The target was a phage terminase from Gammaproteobacteria, or possibly one domain of it.

Target sequence: MPHKFKAYIAGFGSGKTWVGCGGICKGIWEHPSINQGYFAPTYPQIRDIFYPTVEEVAADWGLNVKINEGNKEVHFYYGRQYRGTTICRSMEKPQTIVGFKIGNALVDELDILPKEKARTAWRKIIARMRYKIDGLRNGIDVTTTPEGFKICLRAVC

Starting minibinder sequence: DPKVTVIVYDKDGNLLGEISMPPDADEIVVAVDDLVVEIRRIRTDKGTTFIIIIYDRKTGKQIVAFIVKFDKNGDLELLVVSKNYDDLKDF

This is the structural model for those sequences.
Amino acid sequence: MPHKFKAYIAGFGSGKTWVGCGGICKGIWEHPSINQGYFAPTYPQIRDIFYPTVEEVAADWGLNVKINEGNKEVHFYYGRQYRGTTICRSMEKPQTIVGFKIGNALVDELDILPKEKARTAWRKIIARMRYKIDGLRNGIDVTTTPEGFKICLRAVC
Amino acid sequence: DPKVTVIVYDKDGNLLGEISMPPDADEIVVAVDDLVVEIRRIRTDKGTTFIIIIYDRKTGKQIVAFIVKFDKNGDLELLVVSKNYDDLKDF
Repeated sequence: MPHKFKAYIAGFGSGKTWVGCGGICKGIWEHPSINQGYFAPTYPQIRDIFYPTVEEVAADWGLNVKINEGNKEVHFYYGRQYRGTTICRSMEKPQTIVGFKIGNALVDELDILPKEKARTAWRKIIARMRYKIDGLRNGIDVTTTPEGFKICLRAVC
Repeated sequence: DPKVTVIVYDKDGNLLGEISMPPDADEIVVAVDDLVVEIRRIRTDKGTTFIIIIYDRKTGKQIVAFIVKFDKNGDLELLVVSKNYDDLKDF
């Protein structure tokens, strides 16, 4: 039942990041040649939460990952077959959100950024959403935890 | 056609609700657990704007709001989020 995975709850890591990683893995299976983006407020969130979470979730989806920490990329494989890449950037350094194209994005919790830096990061993320192929609806998932609830907004073109 | 979906989970990650705007509606208000999700769609010749406001059902306190704009071709143009909708009125 691959198309029902977004409701799956296996909750050993951060719940909101874990849910978003399911969406990433679904995208890897559905559109294997596209790049996806993962954006978090800070690089430690990428390193300490996203990388281990996506590796665990990918295994549940039958995927292997190789994490390139120097390039801040997660490379997905099915066996030896390359399936896709998630490009990771921190929103506190929005000047790094340049020079690549993505078809879909996960934007994780904006809880610590100044308002103007968050606005700059959003503009740059949207500008990267230029990867157009037949059958792909470009979209952004935004996760946030206001008042302890976990909320995901999914916006699809 | 552009689409927005709001997905709400509890603190343990259990799904509480998944809310999408019906194709023939321009405004919905749905209670999900202790929250109310309000989605409004505004269509113009320049594109489609969604306004999403989520508030505490008991107190009426807004906890998060989104504005999502798609251009006339259906491409994403703007997405902003704030815990206070008044911060978003300039968009």

All structures were predicted, and every binding outcome was computed from them rather than measured.

The first candidate combined V8E and L35D and was predicted to weaken binding. Binder Leu35 had rested against target Phe149, which Asp35 hardly reached, while Glu8 only grazed target Phe149, Lys150 and Ile151. Placing carboxylates beside these largely nonpolar residues was probably costly, although the edits were not separated. The starting sequence remained the working design.

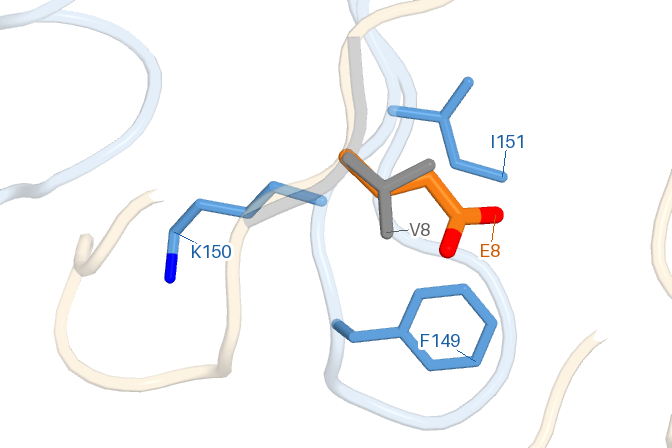
V8E is shown with target Phe149, Lys150 and Ile151, with the old side chain in gray, the new one in orange and target residues in blue. Here and below, any dashes link polar atoms that lie close in one sampled model; the description keeps to bonds found in a majority of the models.

With N14D and K61V, predicted binding was unchanged. Binder loop position 14 made no lasting contact in either form. Val61 gave up the salt bridge from Lys61 to target Glu147, suggesting that this ion pair contributed little.

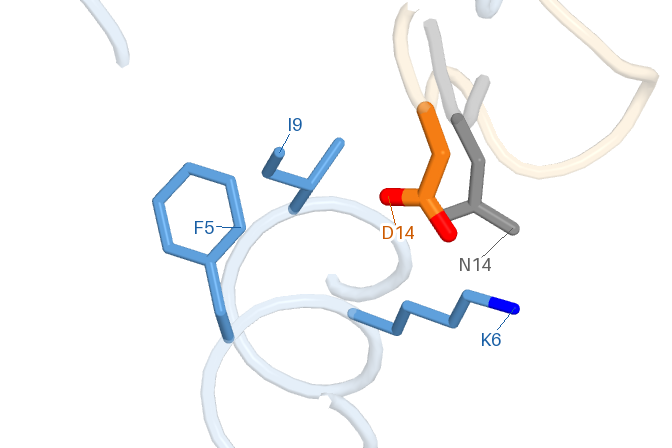
N14D is shown with target Phe5, Lys6 and Ile9.

The calculation neither favored nor disfavored D1S with I7T. Binder Ser1 kept the backbone hydrogen bond to target Arg137. Thr7 lost the packing of Ile7 against target Cys152 but preserved their main-chain hydrogen bond, which may have been the more important interaction.

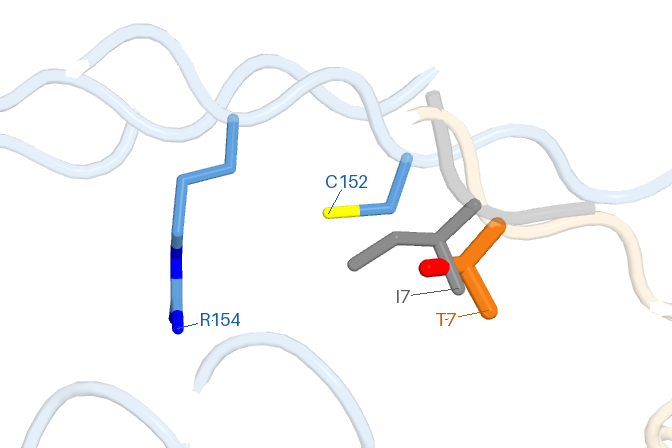
I7T is shown with target Cys152 and Arg154.

G13W also left predicted binding about the same. The binder's glycine had only brushed target Lys150, whereas the indole lay against target Gly15, Lys16, Val19, Thr145 and Lys150. The contacts did not explain why this broader coverage brought no gain, and the edit was not retained.

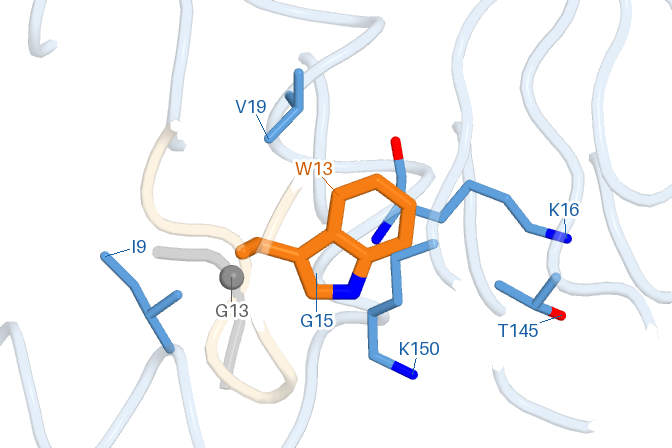
G13W is shown with target Ile9, Gly15, Lys16, Val19, Thr145 and Lys150.

Y9F was predicted to strengthen binding and entered the working design. In the binder's first strand, both aromatic residues packed against target Val19 and Lys150 and formed a main-chain hydrogen bond with Lys150. The unchanged contacts offered no explanation, though removing the hydroxyl may have lowered the cost of burying the ring.

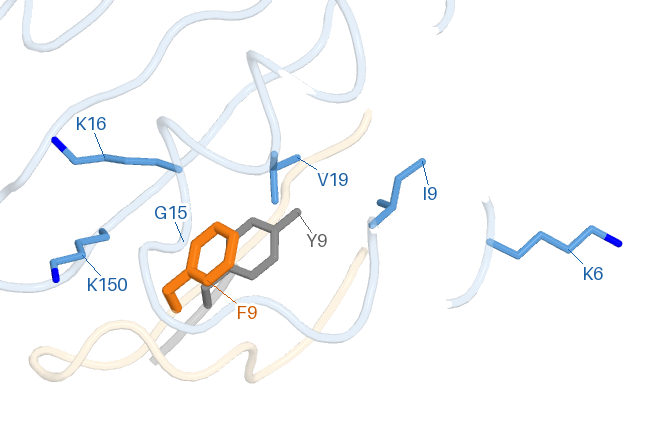
Y9F is shown with target Lys6, Ile9, Gly15, Lys16, Val19 and Lys150.

The next candidate, V80P, had no clear effect on predicted binding. Neither residue at this position in the binder's seventh strand engaged the target consistently. Binder Leu78 gained packing against target Trp122, and binder Asp90 a salt bridge to target Lys115, without net benefit.

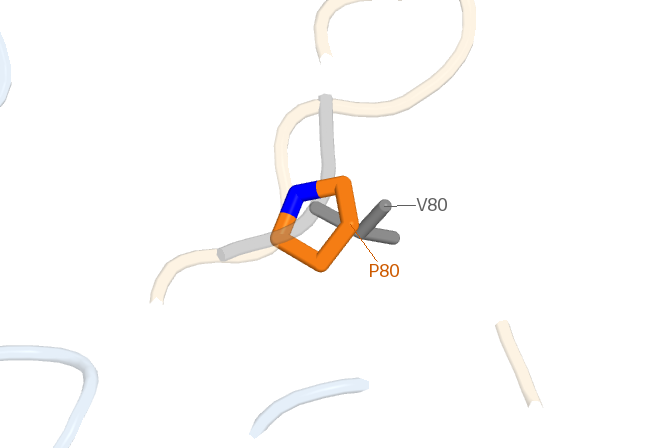
V80P is shown with no target residue near enough to draw.

Tested alone, D1S left predicted binding unchanged. The backbone hydrogen bond between the binder's first residue and target Arg137 again survived, consistent with an interaction that did not need the acidic side chain.

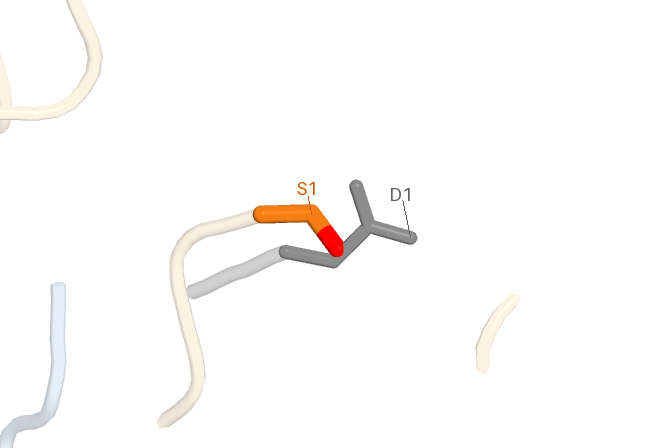
D1S is shown with no target residue within drawing range.

F9P with V81Y was predicted to destabilize the complex. Binder Pro9 still lay against target Val19 and Lys150 but lost the main-chain hydrogen bond to Lys150, as expected of a residue without an amide hydrogen. Binder Tyr81 extended the valine's contact with target Leu110 to Asp111, Val142 and Thr144, and hydrogen-bonded to the backbone of Leu110 and Asp111. Disrupted strand pairing may have outweighed these additions, but a cost from the bulky tyrosine could not be excluded.

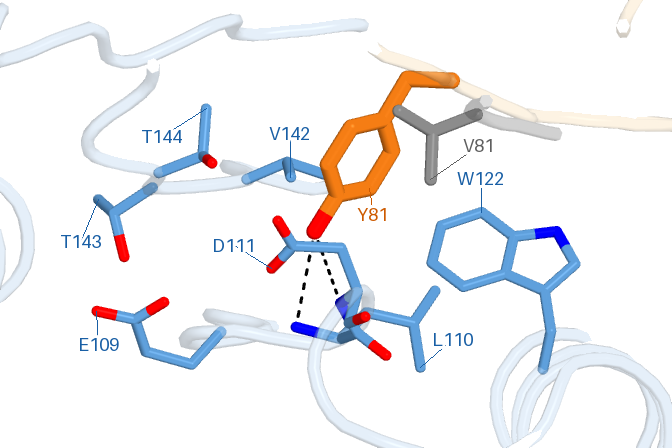
V81Y is shown with target Glu109, Leu110, Asp111, Trp122, Val142, Thr143 and Thr144.

K3E with F91Q was favored by the calculation, and both edits were carried forward. Binder Lys3 had placed a positive charge near target Arg137. Glu3 formed a salt bridge there instead and kept the main-chain hydrogen bond to target Val156. Binder Gln91 lost most of the phenylalanine's packing against target Arg119. Relief of charge repulsion was the likelier source of the gain, although neither edit was tested alone.

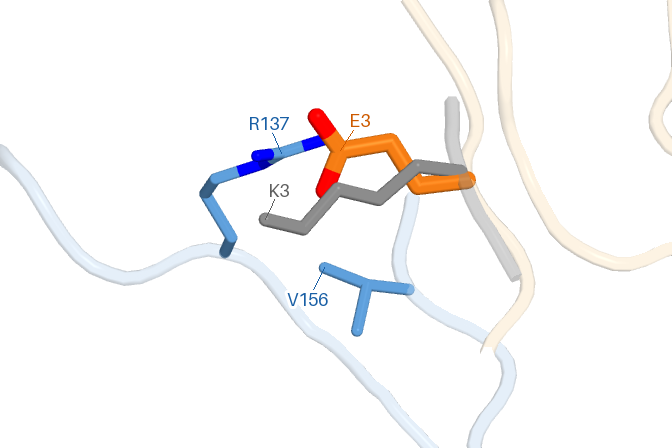
K3E is shown with target Arg137 and Val156.

The candidate carrying I7M and L79Y was predicted to diminish binding. Binder Met7 kept its contacts with target Cys152 and also reached target Tyr8 and Arg154. Binder Tyr79 retained the leucine's packing against target Trp122 and Val142, added Ile140, Leu153 and Ala155, and hydrogen-bonded to the Leu153 backbone. These gains did not account for the outcome, but a larger, hydroxyl-bearing ring may have fitted the nonpolar patch poorly.

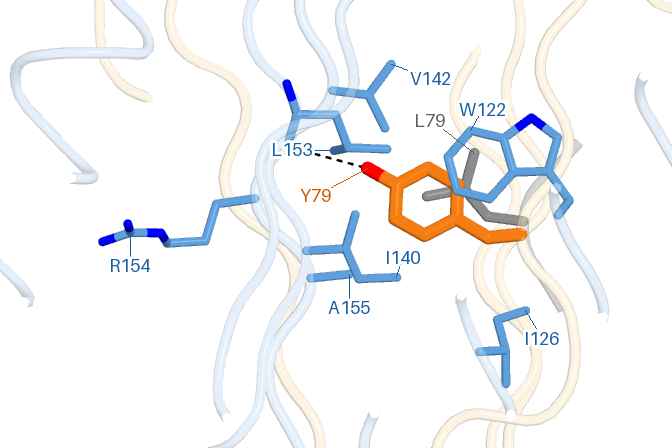
L79Y is shown with target Trp122, Ile126, Ile140, Val142, Leu153, Arg154 and Ala155.

After D34E, predicted binding stayed level with that of the working design. The longer side chain in this binder loop leaned on target Phe149, which the aspartate had only skimmed, but an acidic residue probably gained little from an aromatic partner.

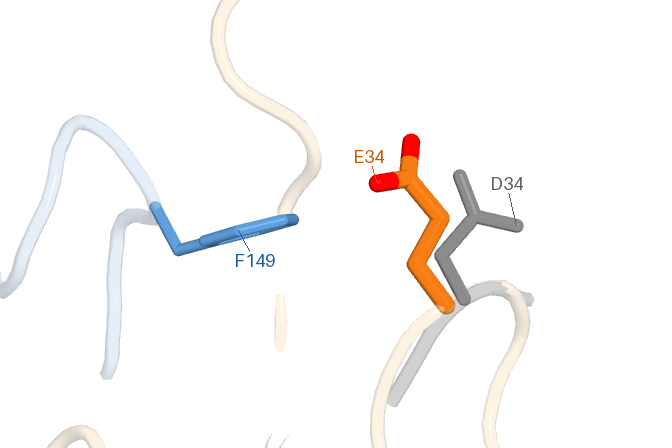
D34E is shown with target Phe149.

I7V with I63R reduced predicted binding. Binder Ile63 had packed against target Pro146, Glu147 and Phe149, whereas Arg63 offered only a hydrogen bond to the Glu147 backbone. Neighboring binder Val64 also lost contact with target Pro146. Binder Val7 ceased to pack against target Cys152, but the same loss had been tolerated with threonine, making Arg63 the more probable cause.

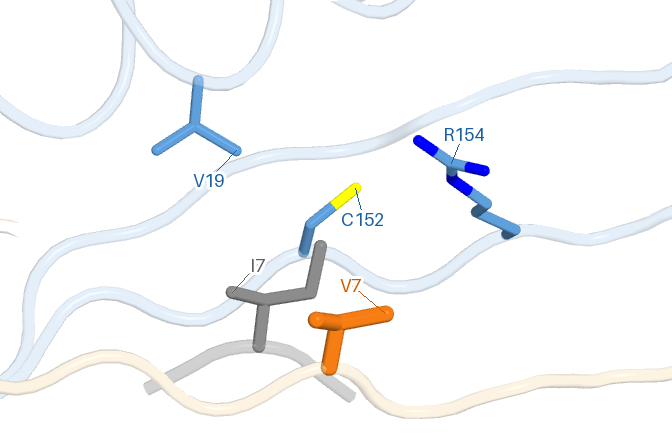
I7V is shown with target Val19, Cys152 and Arg154.

V64Q with E77D was predicted to stabilize the complex, and this candidate became the working design. Binder Gln64 preserved the valine's contact with target Pro146 while adding packing and a hydrogen bond to target Thr144. Binder position 77 stayed at the margin of target Ile126, and the salt bridge to target Glu147 passed from binder Lys61 to Lys83. The glutamine's reach and polar amide plausibly suited the threonine, though its effect was not isolated.

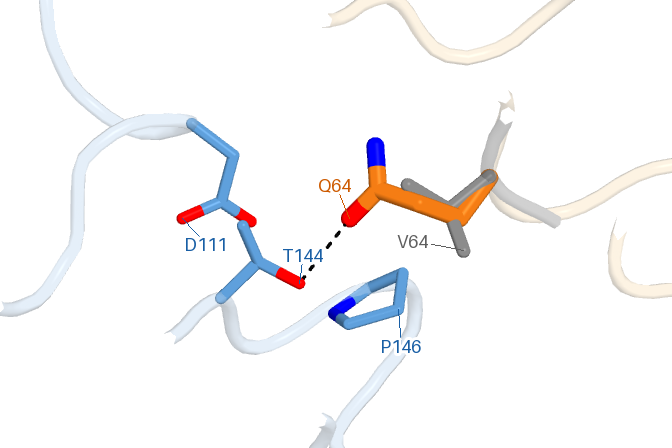
V64Q is shown with target Asp111, Thr144 and Pro146.

V4I with I63L made no appreciable difference to predicted binding. Binder Ile4 added target Leu153 to the existing Ala155 contact, and binder Leu63 packed against target Phe149 as well as Pro146 and Glu147. Both positions appeared to accept a similar aliphatic side chain.

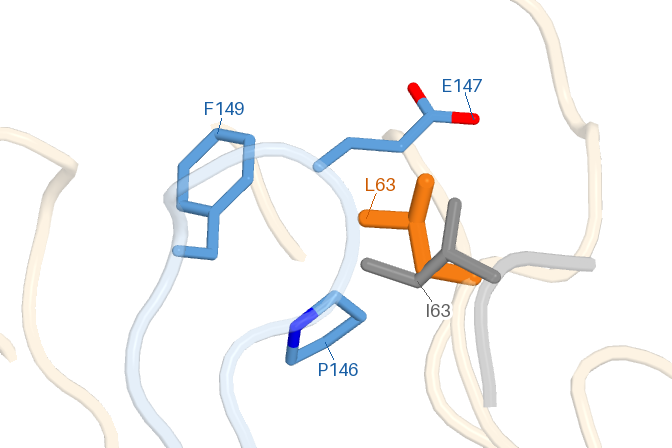
I63L is shown with target Pro146, Glu147 and Phe149.

E3R with I63N was predicted to weaken binding greatly. Binder Arg3 replaced the salt bridge to target Arg137 with a close approach of like charges. Binder Asn63 scarcely met target Pro146 and Glu147, where the isoleucine had packed, and binder Gln64 lost its Pro146 contact. Repulsion and lost nonpolar packing probably both contributed, in keeping with earlier edits at these positions.

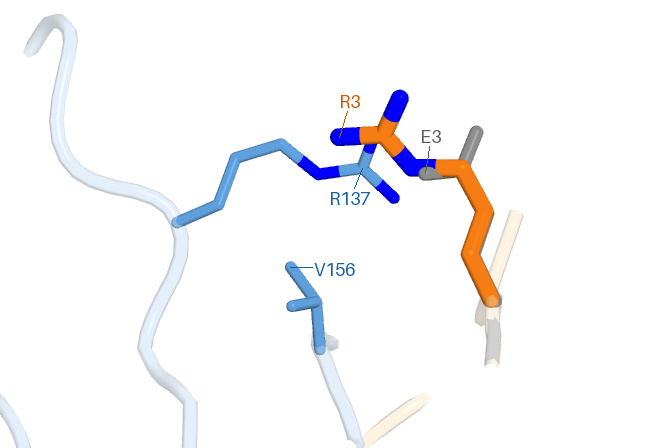
E3R is shown with target Arg137 and Val156.

With E3D and D12N, predicted binding was essentially unchanged. The shorter binder Asp3 kept the main-chain hydrogen bond to target Val156 but no longer formed the salt bridge to target Arg137. Binder position 12 remained at the edge of target Lys150. Avoiding a positive charge at position 3 therefore seemed to matter more than the salt bridge itself.

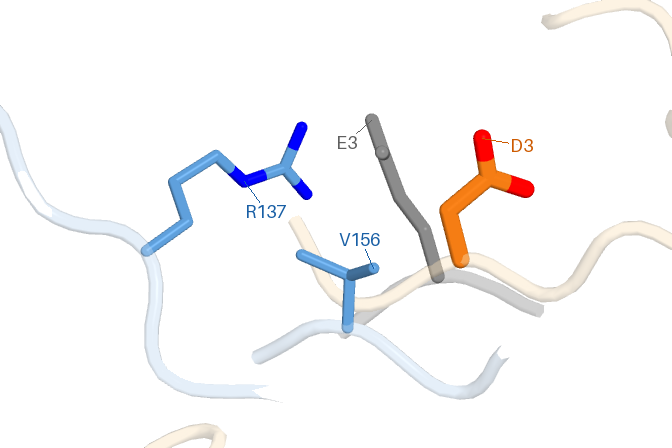
E3D is shown with target Arg137 and Val156.

V68A with L78I was neither favored nor disfavored by the calculation. Binder Ala68 lost the valine's glancing contact with target Leu153 and Ala155, and binder Ile78, like the leucine, only brushed target Trp122. Both positions appeared peripheral.

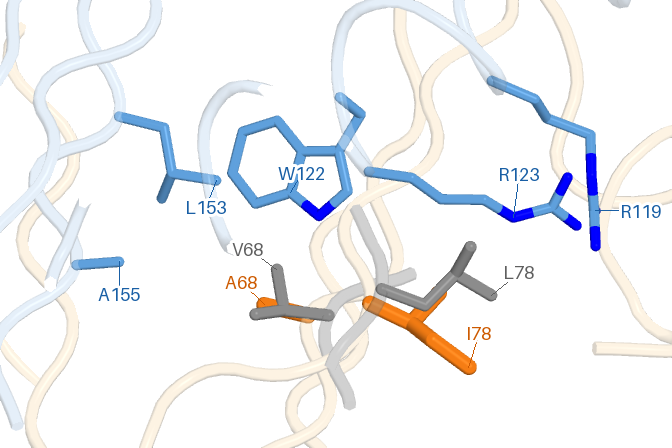
L78I and V68A are shown with target Arg119, Trp122, Arg123, Leu153 and Ala155.

The best design overall carried K3E, Y9F, V64Q, E77D and F91Q. Its predicted binding was greatly improved over the start, and its interface was modelled with confidence.

Final sequence: DPEVTVIVFDKDGNLLGEISMPPDADEIVVAVDDLVVEIRRIRTDKGTTFIIIIYDRKTGKQIQAFIVKFDKNGDLDLLVVSKNYDDLKDQ

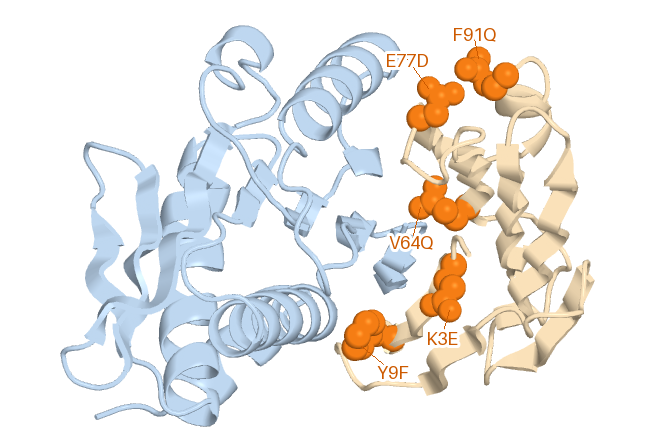
The final complex is shown with the target in pale blue, the binder in pale orange and the side chains that differ from the start as orange spheres.

Taken together, the predictions favored a binder whose first strand paired with the target, with main-chain hydrogen bonds from binder positions 3, 5, 7 and 9 to target Val156, Arg154, Cys152 and Lys150, respectively. Along that strand, they favored an acidic residue at position 3, facing target Arg137, and phenylalanine over tyrosine at position 9, against target Val19. At the target's Thr144 to Phe149 segment, the favored designs had isoleucine or leucine at binder position 63 and a hydrogen-bonding glutamine at 64.

Nonpolar side chains carried much of the remaining modelled interface. Binder Leu35 met target Phe149, binder Ile52, Ile54, Phe66 and Phe70 lined the target's Ile151 to Cys157 stretch, and binder Leu76, Leu79 and Val81 covered the surface around target Trp122, Val142 and Leu110. Most of these positions were never varied, so their importance was inferred from contacts alone.

The features to avoid, each inferred from paired edits, were a positive charge at binder position 3, proline at 9, acidic residues at 8 and 35, a polar or charged residue at 63, and possibly tyrosine at 79. Extra contacts from larger side chains did not reliably improve predicted binding, which appeared to depend more on intact strand pairing, compatible charge and well-fitted nonpolar packing.